Designing a nanobody against a Moraxella DUF11 protein

The target is a DUF11 domain-containing protein from Moraxella.

Target sequence: MTVSPPQTPQQGSSAGIWSVVNAFIVQNINGQETLTPINADTTVKSGDTLEYQGLFTNNSPERVRSMEVTLSIADGLVLVGGIHPKFPHATIDGSRFTRSPIRANIGGQVQELPLSDYKALRWTLEDIGIGGTSVVKYRARLK

Starting nanobody, numbered sequentially rather than by an antibody scheme: DVQLVESGGGLVQPGGSLRLSCAASESISGWLTMAWYRQGPGEQRELVAVIILGGLRFYADSVKGRFTISRDNAKNMVYLLMSNLRPEDTAVYYCNRKDKEPWGQGTQVTVSS

The two are predicted to dock like this:
Amino acid sequence: MTVSPPQTPQQGSSAGIWSVVNAFIVQNINGQETLTPINADTTVKSGDTLEYQGLFTNNSPERVRSMEVTLSIADGLVLVGGIHPKFPHATIDGSRFTRSPIRANIGGQVQELPLSDYKALRWTLEDIGIGGTSVVKYRARLK
Amino acid sequence: DVQLVESGGGLVQPGGSLRLSCAASESISGWLTMAWYRQGPGEQRELVAVIILGGLRFYADSVKGRFTISRDNAKNMVYLLMSNLRPEDTAVYYCNRKDKEPWGQGTQVTVSS
């Protein structure tokens, strides 16, 4: 079985950038966190926590100075954490991206919006050397 | 009760293409996995393609590079685009939430000269 990448935009005409997304079930077994890869035979249930990892490999003959990648959080998932690299930009309305954690003025006080409001995460990946791979991650609960 | 209705099958010559559709009677946006299966004459039902919420797709080795699974959660639809069809692809095709009852009636694909 071959994994296809998600809806991740690529910066510029980066013909040499290879991308893939993998997903894992996150379980706590005997006090130890275990990541089990999701494949065609995997069964998951409502309420399970999943980790999505986007891998971006520079297979071009040149260094990539900067690349913007966006991972959407599908309607059936709720973002719960595990965000890496930290402090990506994020959107709650699907269009306007703001550096996370997103804050709003609620009742005269600035408060962080819950992660459950987030619809997508956007990272700027820098200095990806020839043959180098960068990884972005997040965790979401299946509704 | 969830109902799944497959359509788009037919008779096609080797090398041809078909697009199968699967309509669900309720929202699929919360369904992690949707899959296409097929069953040839006298054979067991086999998994052909899987799409996971968040955009991951898996294919049986026999169809890699020729078939593409997709889903449109807003329309409650799952699709299978089949290209470069071969006689061994002849089967009844079913969509499903990964081997769960109930199954639909399926849609027949016949690849013959």
């Amino acid at each position: 079985m071959t994994v296809s990448p998600p809806q991740t935009p690529q910066q510029g005409s980066s013909a040499g950038i290879w991308s893939v997304v993998n997903a894992f079930i996150v379980q706590n077994i005997n006090g130890q966190e275990t990541l089990t890869p999701i494949n065609a035979d995997t069964t998951v249930k409502s309420g399970d926590t999943l980790e999505y990892q986007g891998l971006f490999t520079n297979n071009s003959p040149e260094r990539v100075r900067s690349m913007e990648v966006t991972l959407s959080i599908a309607d059936g998932l709720v973002l719960v954490g595990g965000i890496h690299p930290k402090f990506p930009h994020a959107t709650i309305d699907g269009s306007r991206f703001t550096r996370s954690p997103i804050r709003a003025n609620i009742g005269g006080q600035v408060q962080e919006l819950p992660l459950s409001d987030y619809k997508a995460l956007r990272w700027t990946l820098e200095d990806i050397g020839i043959g180098g791979t960068s990884v972005v991650k997040y965790r979401a609960r299946l509704k | 009760d969830v109902q799944l209705v497959e359509s788009g099958g037919g008779l096609v010559q080797p090398g041809g293409s078909l697009r199968l559709s699967c309509a669900a009677s309720e929202s699929i946006s919360g369904w992690l996995t949707m899959a296409w299966y097929r069953q040839g004459p006298g054979e067991q039902r086999e998994l052909v393609a899987v799409i996971i919420l968040g955009g991951l797709r898996f294919y049986a080795d026999s169809v890699k590079g020729r078939f593409t699974i997709s889903r449109d959660n807003a329309k409650n639809m799952v699709y299978l685009l089949m290209s470069n069809l071969r006689p061994e692809d002849t089967a009844v095709y079913y969509c499903n939430r990964k081997d769960k009852e109930p199954w639909g009636q399926g849609t027949q694909v016949t690849v013959s000269s």

All structures and outcomes here come from computation, and none has been measured.

Step 1 makes the replacements L53→V + F58→I in the template, meaning the best design so far, which is now the starting nanobody. Both lie in CDR2. L53 rests on target A74, G76 and L77 and makes a backbone hydrogen bond to target Y52, while F58 covers target M1, V3, N39 and A40. In the models, the pair appears to compromise binding. No reliable pose emerges. Smaller, beta-branched side chains may fail to reach these surfaces, though either replacement could be responsible.

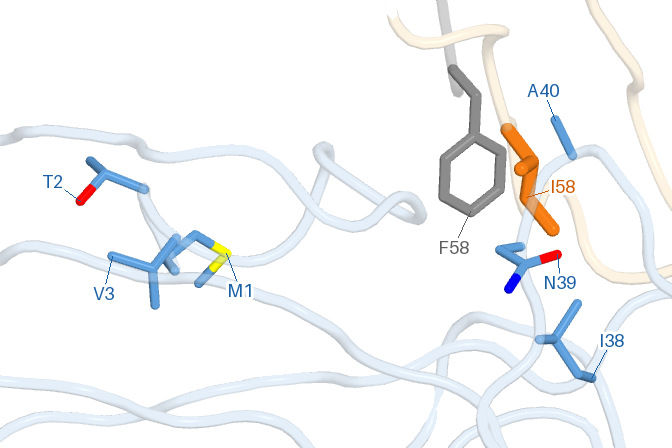
Binder F58→I near target M1, V3, N39 and A40, with the old side chain gray, the new one orange and target residues blue. These views use one predicted model apiece and draw its polar contacts as dashes; the discussion ignores those that don't recur across predictions.

Step 2 tries G30→D + F58→V. G30, in CDR1, only grazes target G76, L142 and K143, whereas F58 lies against the target's N-terminus and its loop at N39 and A40. The predicted effect on binding is detrimental. The variant cannot be placed with confidence. Loss of the aromatic ring is a plausible cause shared with step 1, but the added charge may also matter.

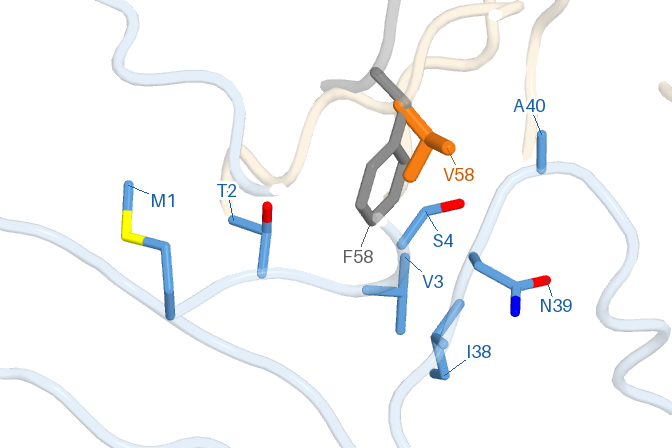
Binder F58→V beside target M1, V3, I38, N39 and A40.

Step 3 is L32→V + V50→T. L32, in CDR1, touches target V44 and L142, and V50, in CDR2, touches target A40. Computed binding trails that of the template, and the pose is uncertain. Both positions face nonpolar side chains, so shortening one and making the other polar could each weaken the fit.

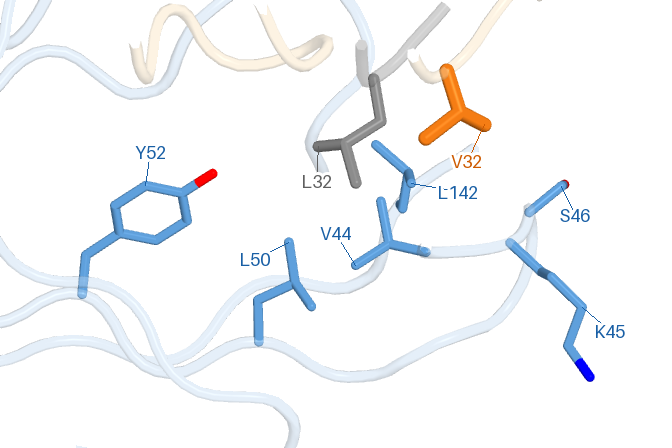
Binder L32→V with target V44, L50, Y52 and L142.

Step 4 brings G54→Y + Y59→F, both in CDR2. G54 brushes target Y52 and A74, and Y59 brushes target M1 and T2. The bottom line is poorer predicted binding. There is no dependable structure to inspect, and the faint original contacts do not explain the loss.

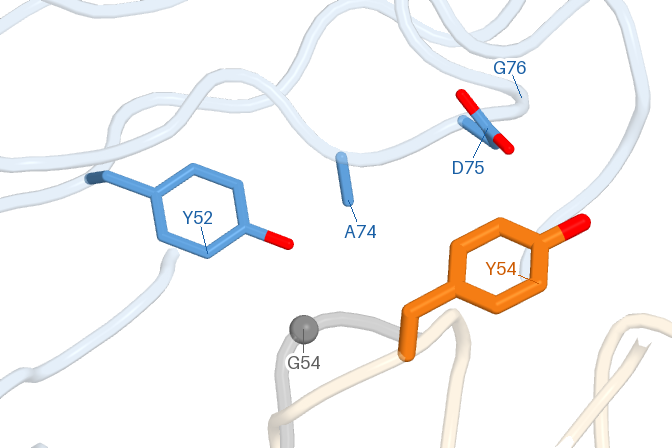
Binder G54→Y near target Y52, A74, D75 and G76.

Step 5 tests G54→A + K98→D. G54 has little contact, but K98, in CDR3, hydrogen-bonds to the backbone of target A40 and T42 and leans on target D41. Following these replacements, the nanobody is expected to bind less tightly, so the starting design remains the template. No clear binding mode is found. Aspartate cannot donate lysine's hydrogen bonds and may repel target D41, although the alanine cannot be excluded as a cause.

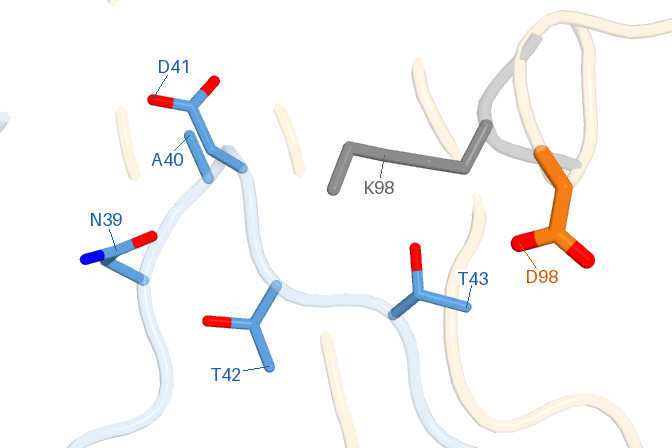
Binder K98→D, laid onto the earlier design's pose, with target A40, D41 and T42.

Step 6 makes G54→E + G55→N. G54 skims target Y52 and A74, and its CDR2 neighbor G55 has no lasting contact. Versus the template, the variant is predicted to bind far better, and it becomes the new template. N55 lies against target Y52 and hydrogen-bonds to it, while E54 meets target A74, despite the nearby negative charge of target D75. The pose shifts: binder L56 trades target N22 for I38, and binder L53 loses its bond to target Y52 and its contact with target G76. The gain probably comes from side chains reaching surface that the glycines left unused.

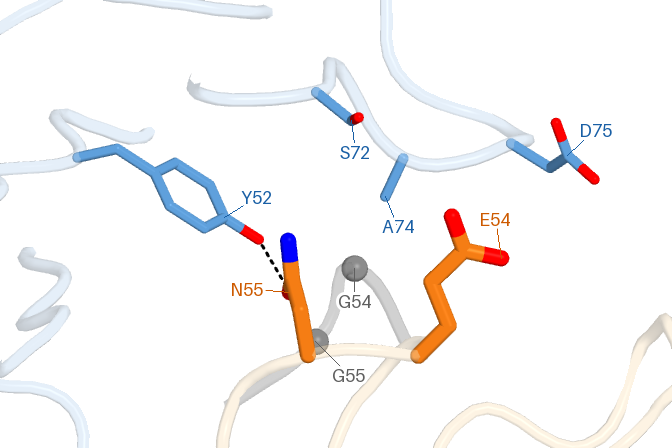
Binder G54→E + G55→N with target Y52, S72, A74 and D75, the old binder laid onto the new pose.

Step 7 tries L53→D + E54→V. L53 now rests on target L77, and E54 sits against target A74 near D75. In the models, the pair appears to compromise binding severely, leaving no trustworthy pose. Putting a carboxylate against a leucine is a likely cost, since the charge would shed water without gaining a partner. The valine's share is unknown.

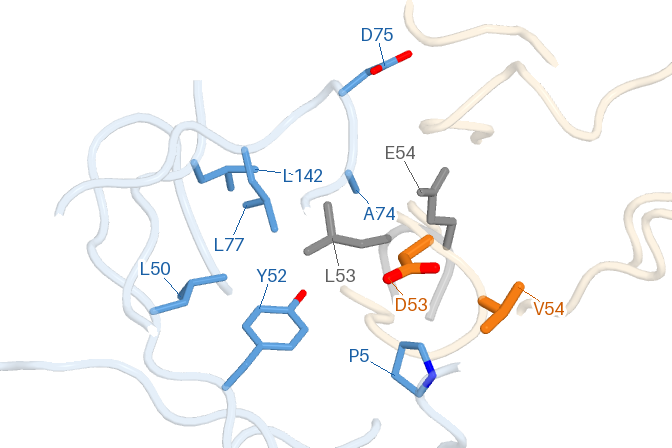
Binder L53→D + E54→V among target L50, A74, D75, L77 and L142.

Step 8 is I52→L + L56→F, both in CDR2. I52 lightly touches target I38, N39, T42 and V44, and L56 nestles among target A23, I38 and Y52. The predicted effect is strongly detrimental, and the nanobody finds no settled position. The space around L56 may be too tight for a ring, or the loop may depend on isoleucine's shape. Keeping both residues hydrophobic is evidently not enough.

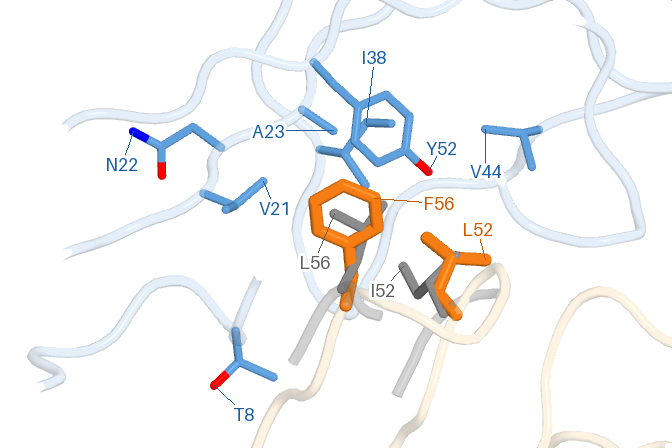
Binder I52→L + L56→F with target A23, I38, V44 and Y52.

Step 9 brings Y59→Q + K98→Q. Y59 has no stable partner, whereas K98 bonds to the backbone of target A40 and forms a salt bridge with target D41. Computed binding falls far behind that of the template. The new contacts cannot be read reliably, but neutral glutamine cannot keep a salt bridge. Together with step 5, this suggests that the positive charge matters.

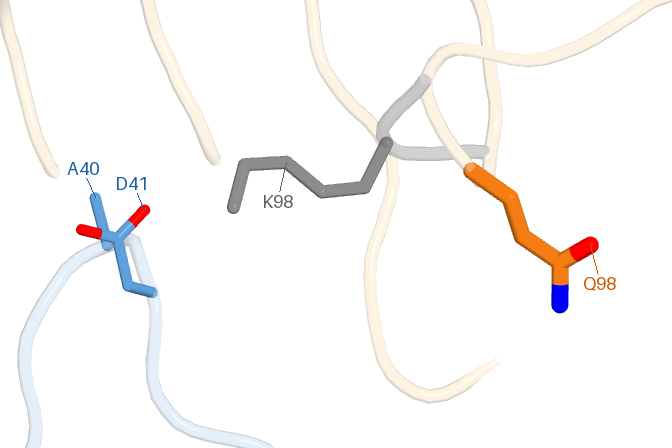
Binder K98→Q, laid onto the earlier design's pose, beside target A40 and D41.

Step 10 tests F58→L + Y59→R. F58 lies across target I38, N39 and A40, and Y59 makes no consistent contact. The result is much poorer predicted binding, with no convincing pose. A third aliphatic substitute at position 58 accompanies a loss, which suggests that this target loop prefers a broad, flat ring, though the arginine may contribute.

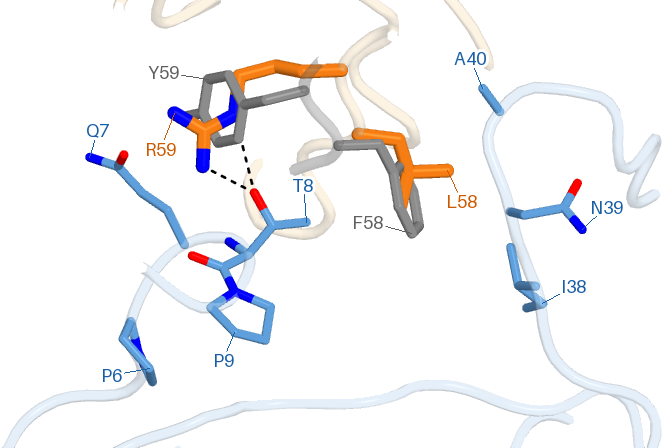
Binder F58→L + Y59→R near target Q7, T8, I38, N39 and A40.

Step 11 makes L53→F + F58→R. L53 contacts target L77, and F58 contacts the target loop from I38 to A40. Following this change, the nanobody is expected to bind far less tightly. Its placement is unresolved. Arginine puts a charge where a nonpolar ring used to lie, which could explain the loss, so the pair says little about position 53 alone.

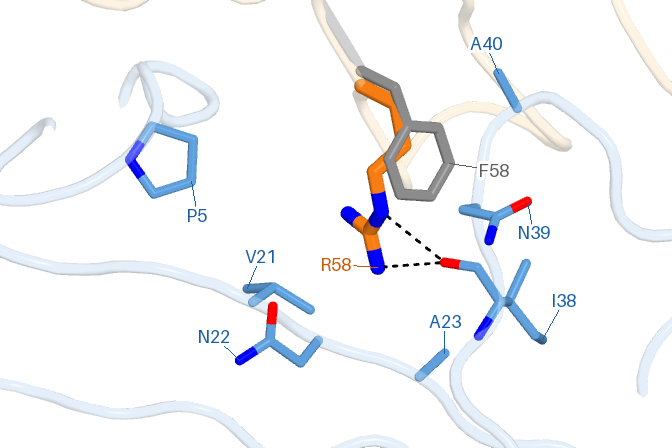
Binder F58→R with target A23, I38, N39 and A40.

Step 12 tries N55→T + E101→G. N55 both touches and hydrogen-bonds to target Y52, while E101, in CDR3, has no regular contact. Versus the template, the variant is predicted to bind worse. T55 only grazes the tyrosine, and the hydrogen bond is gone. G101 remains without a partner. Threonine's shorter reach is the likelier cause, although an indirect effect through CDR3 is possible.

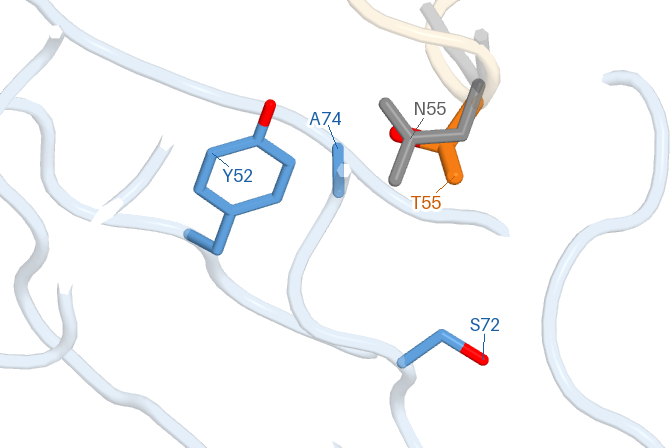
Binder N55→T beside target Y52, S72 and A74.

Step 13 is E54→G + N55→L. E54 lies on target A74, close to D75, and N55 holds target Y52. In the models, the pair appears roughly neutral, and the template stays. G54 loses contact, but L55 settles against target V21 and Y52. In a shifted pose, binder E46, L47 and L53 pick up target M1, V3 and I38 respectively, while binder V50, L53 and F58 let go of target A40, L77 and I38. This variant differs from the starting design only by G55→L, yet it matches the much improved template. Filling position 55 can therefore suffice, with nonpolar contact apparently standing in for the hydrogen bond.

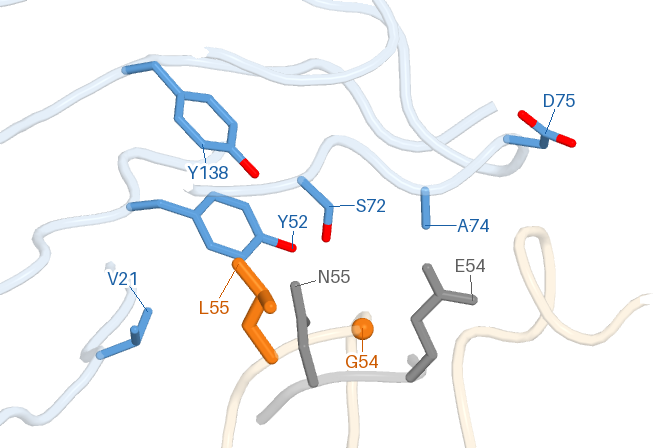
Binder E54→G + N55→L with target V21, Y52, A74 and D75.

Step 14 brings N55→D + R57→P. N55 bonds to target Y52, and R57, in CDR2, has no persistent contact. The predicted effect on binding is favorable, and both replacements enter the template. D55 keeps the contact and the hydrogen bond with the tyrosine, P57 meets target Q7, and a shift in pose brings binder I52 against target V44. Proline may help through its new contact or by stiffening the loop, but its effect cannot be separated from the aspartate's.

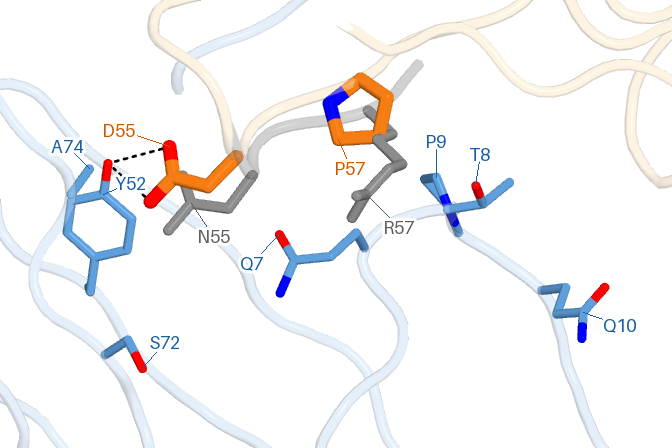
Binder N55→D + R57→P near target Q7, T8, P9 and Y52.

Step 15 tests V50→W + P57→M. V50 now just brushes target A40, and P57 rests on target Q7. Computed binding trails the template's by a wide margin, and no credible pose remains. Tryptophan may be too bulky beside the target loop, since a light contact need not mean spare room. Methionine also gives up proline's restraint on the backbone.

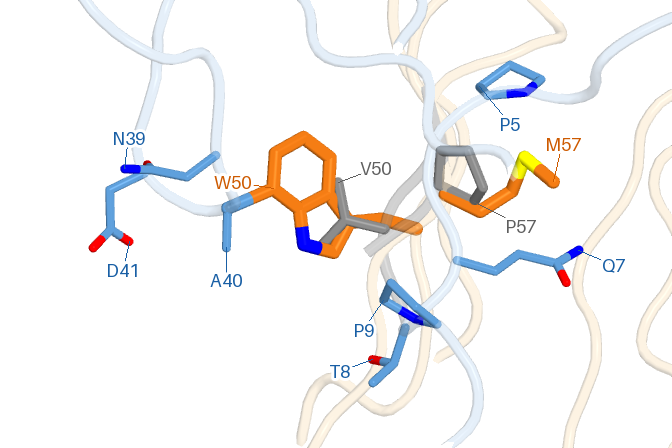
Binder V50→W + P57→M with target Q7, N39, A40 and D41.

Step 16 makes L53→F + D55→N. L53 touches target L77, and D55 lies against target Y52 with a hydrogen bond. The bottom line is improved predicted binding, and this variant becomes the template. F53 reaches target V44, L50, A74, L77 and L142, while N55 preserves both interactions with the tyrosine. The pose moves, so that binder framework residue N73 hydrogen-bonds to target D75, and binder L32 and I52 no longer press on target V44. The larger ring probably fills a hydrophobic patch that leucine only partly covers, though removing the charge at position 55 may help too. The loss in step 11 now looks more attributable to F58→R, bearing in mind that the template differs.

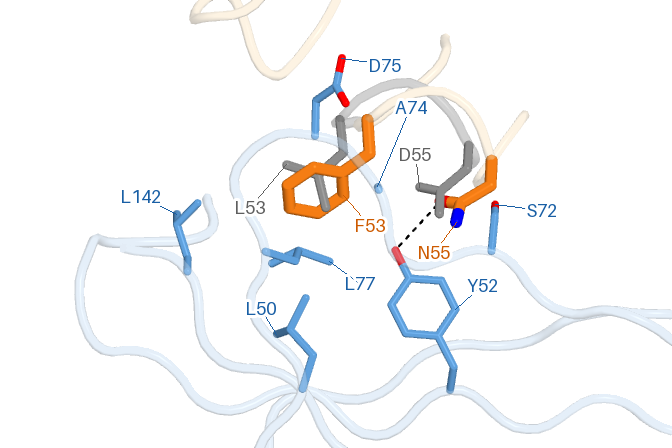
Binder L53→F + D55→N among target L50, Y52, A74, L77 and L142.

Step 17 tries F53→I + N55→V. F53 occupies the hydrophobic patch around target L50 and L77, and N55 bonds to target Y52. Following these replacements, the nanobody is expected to bind much less tightly. No secure pose is obtained. Isoleucine presumably covers less of the patch, and valine's side chain offers neither asparagine's hydrogen bond nor leucine's reach.

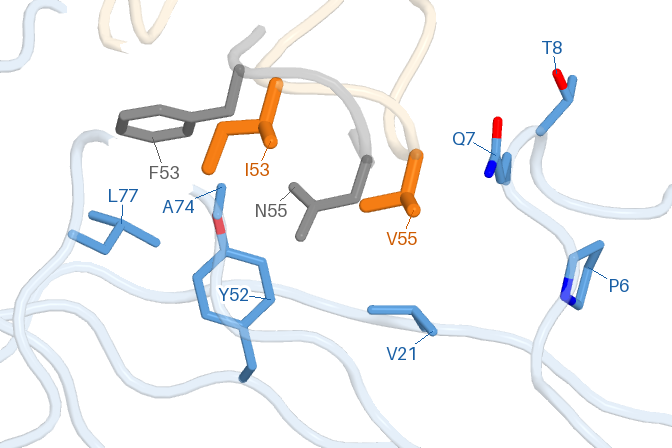
Binder F53→I + N55→V with target V21, Y52, A74 and L77.

Step 18 is I52→S + Y59→L. I52 skims target I38, N39, A40 and T42, and Y59 skims target S4. Versus the template, the variant is predicted to bind far worse, with no well-defined pose. Such slight contacts do not account for the loss. These residues may instead support the shape of CDR2.

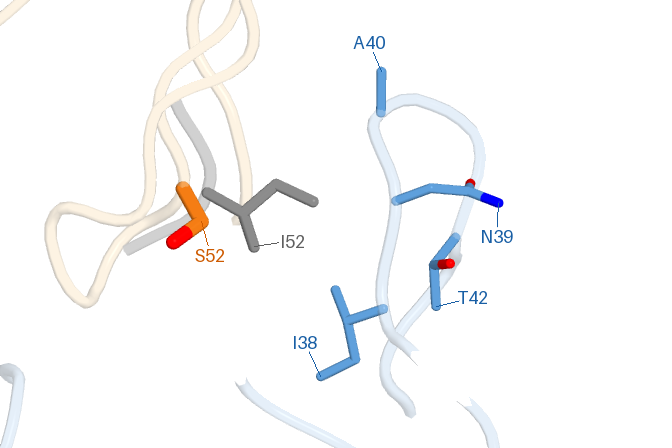
Binder I52→S, laid onto the earlier design's pose, near target I38, N39, A40 and T42.

The best design overall is the one from step 16. It carries L53→F + G54→E + G55→N + R57→P and is predicted to bind far better than the starting nanobody, with a confidently modelled interface.

Final sequence: DVQLVESGGGLVQPGGSLRLSCAASESISGWLTMAWYRQGPGEQRELVAVIIFENLPFYADSVKGRFTISRDNAKNMVYLLMSNLRPEDTAVYYCNRKDKEPWGQGTQVTVSS

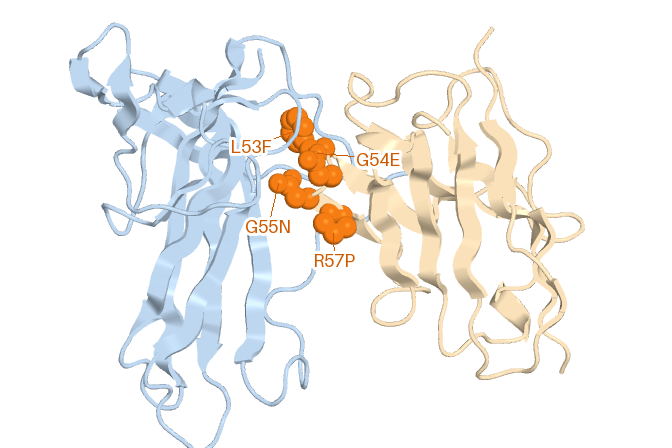
The whole final complex, with the target pale blue, the binder pale orange and the side chains that differ from the start as orange spheres.

For this target, the predictions favor an interface carried mainly by the binder's CDR2. They favor phenylalanine at position 53, on the patch formed by target V44, L50, A74, L77 and L142, and a side chain at 55 that reaches target Y52, as asparagine and aspartate do with a hydrogen bond and leucine does by nonpolar contact. Leucine at 56 fits among target A23, I38 and Y52, and phenylalanine at 58 covers the target loop from I38 to A40. Glutamate at 54 and proline at 57 belong to the best design, though neither is shown to help alone. Outside CDR2, the models favor keeping binder K98 opposite target D41 and binder L32 against target L142.

Because the replacements come in pairs, the warnings are inferences. The predictions disfavor charged or beta-branched residues at binder position 53, glycine or beta-branched residues at 55, loss of the ring at 58, loss of the positive charge at 98, and bulky aromatics at 50 or 56. They also favor leaving binder I52 and Y59 alone, however little these seem to touch the target.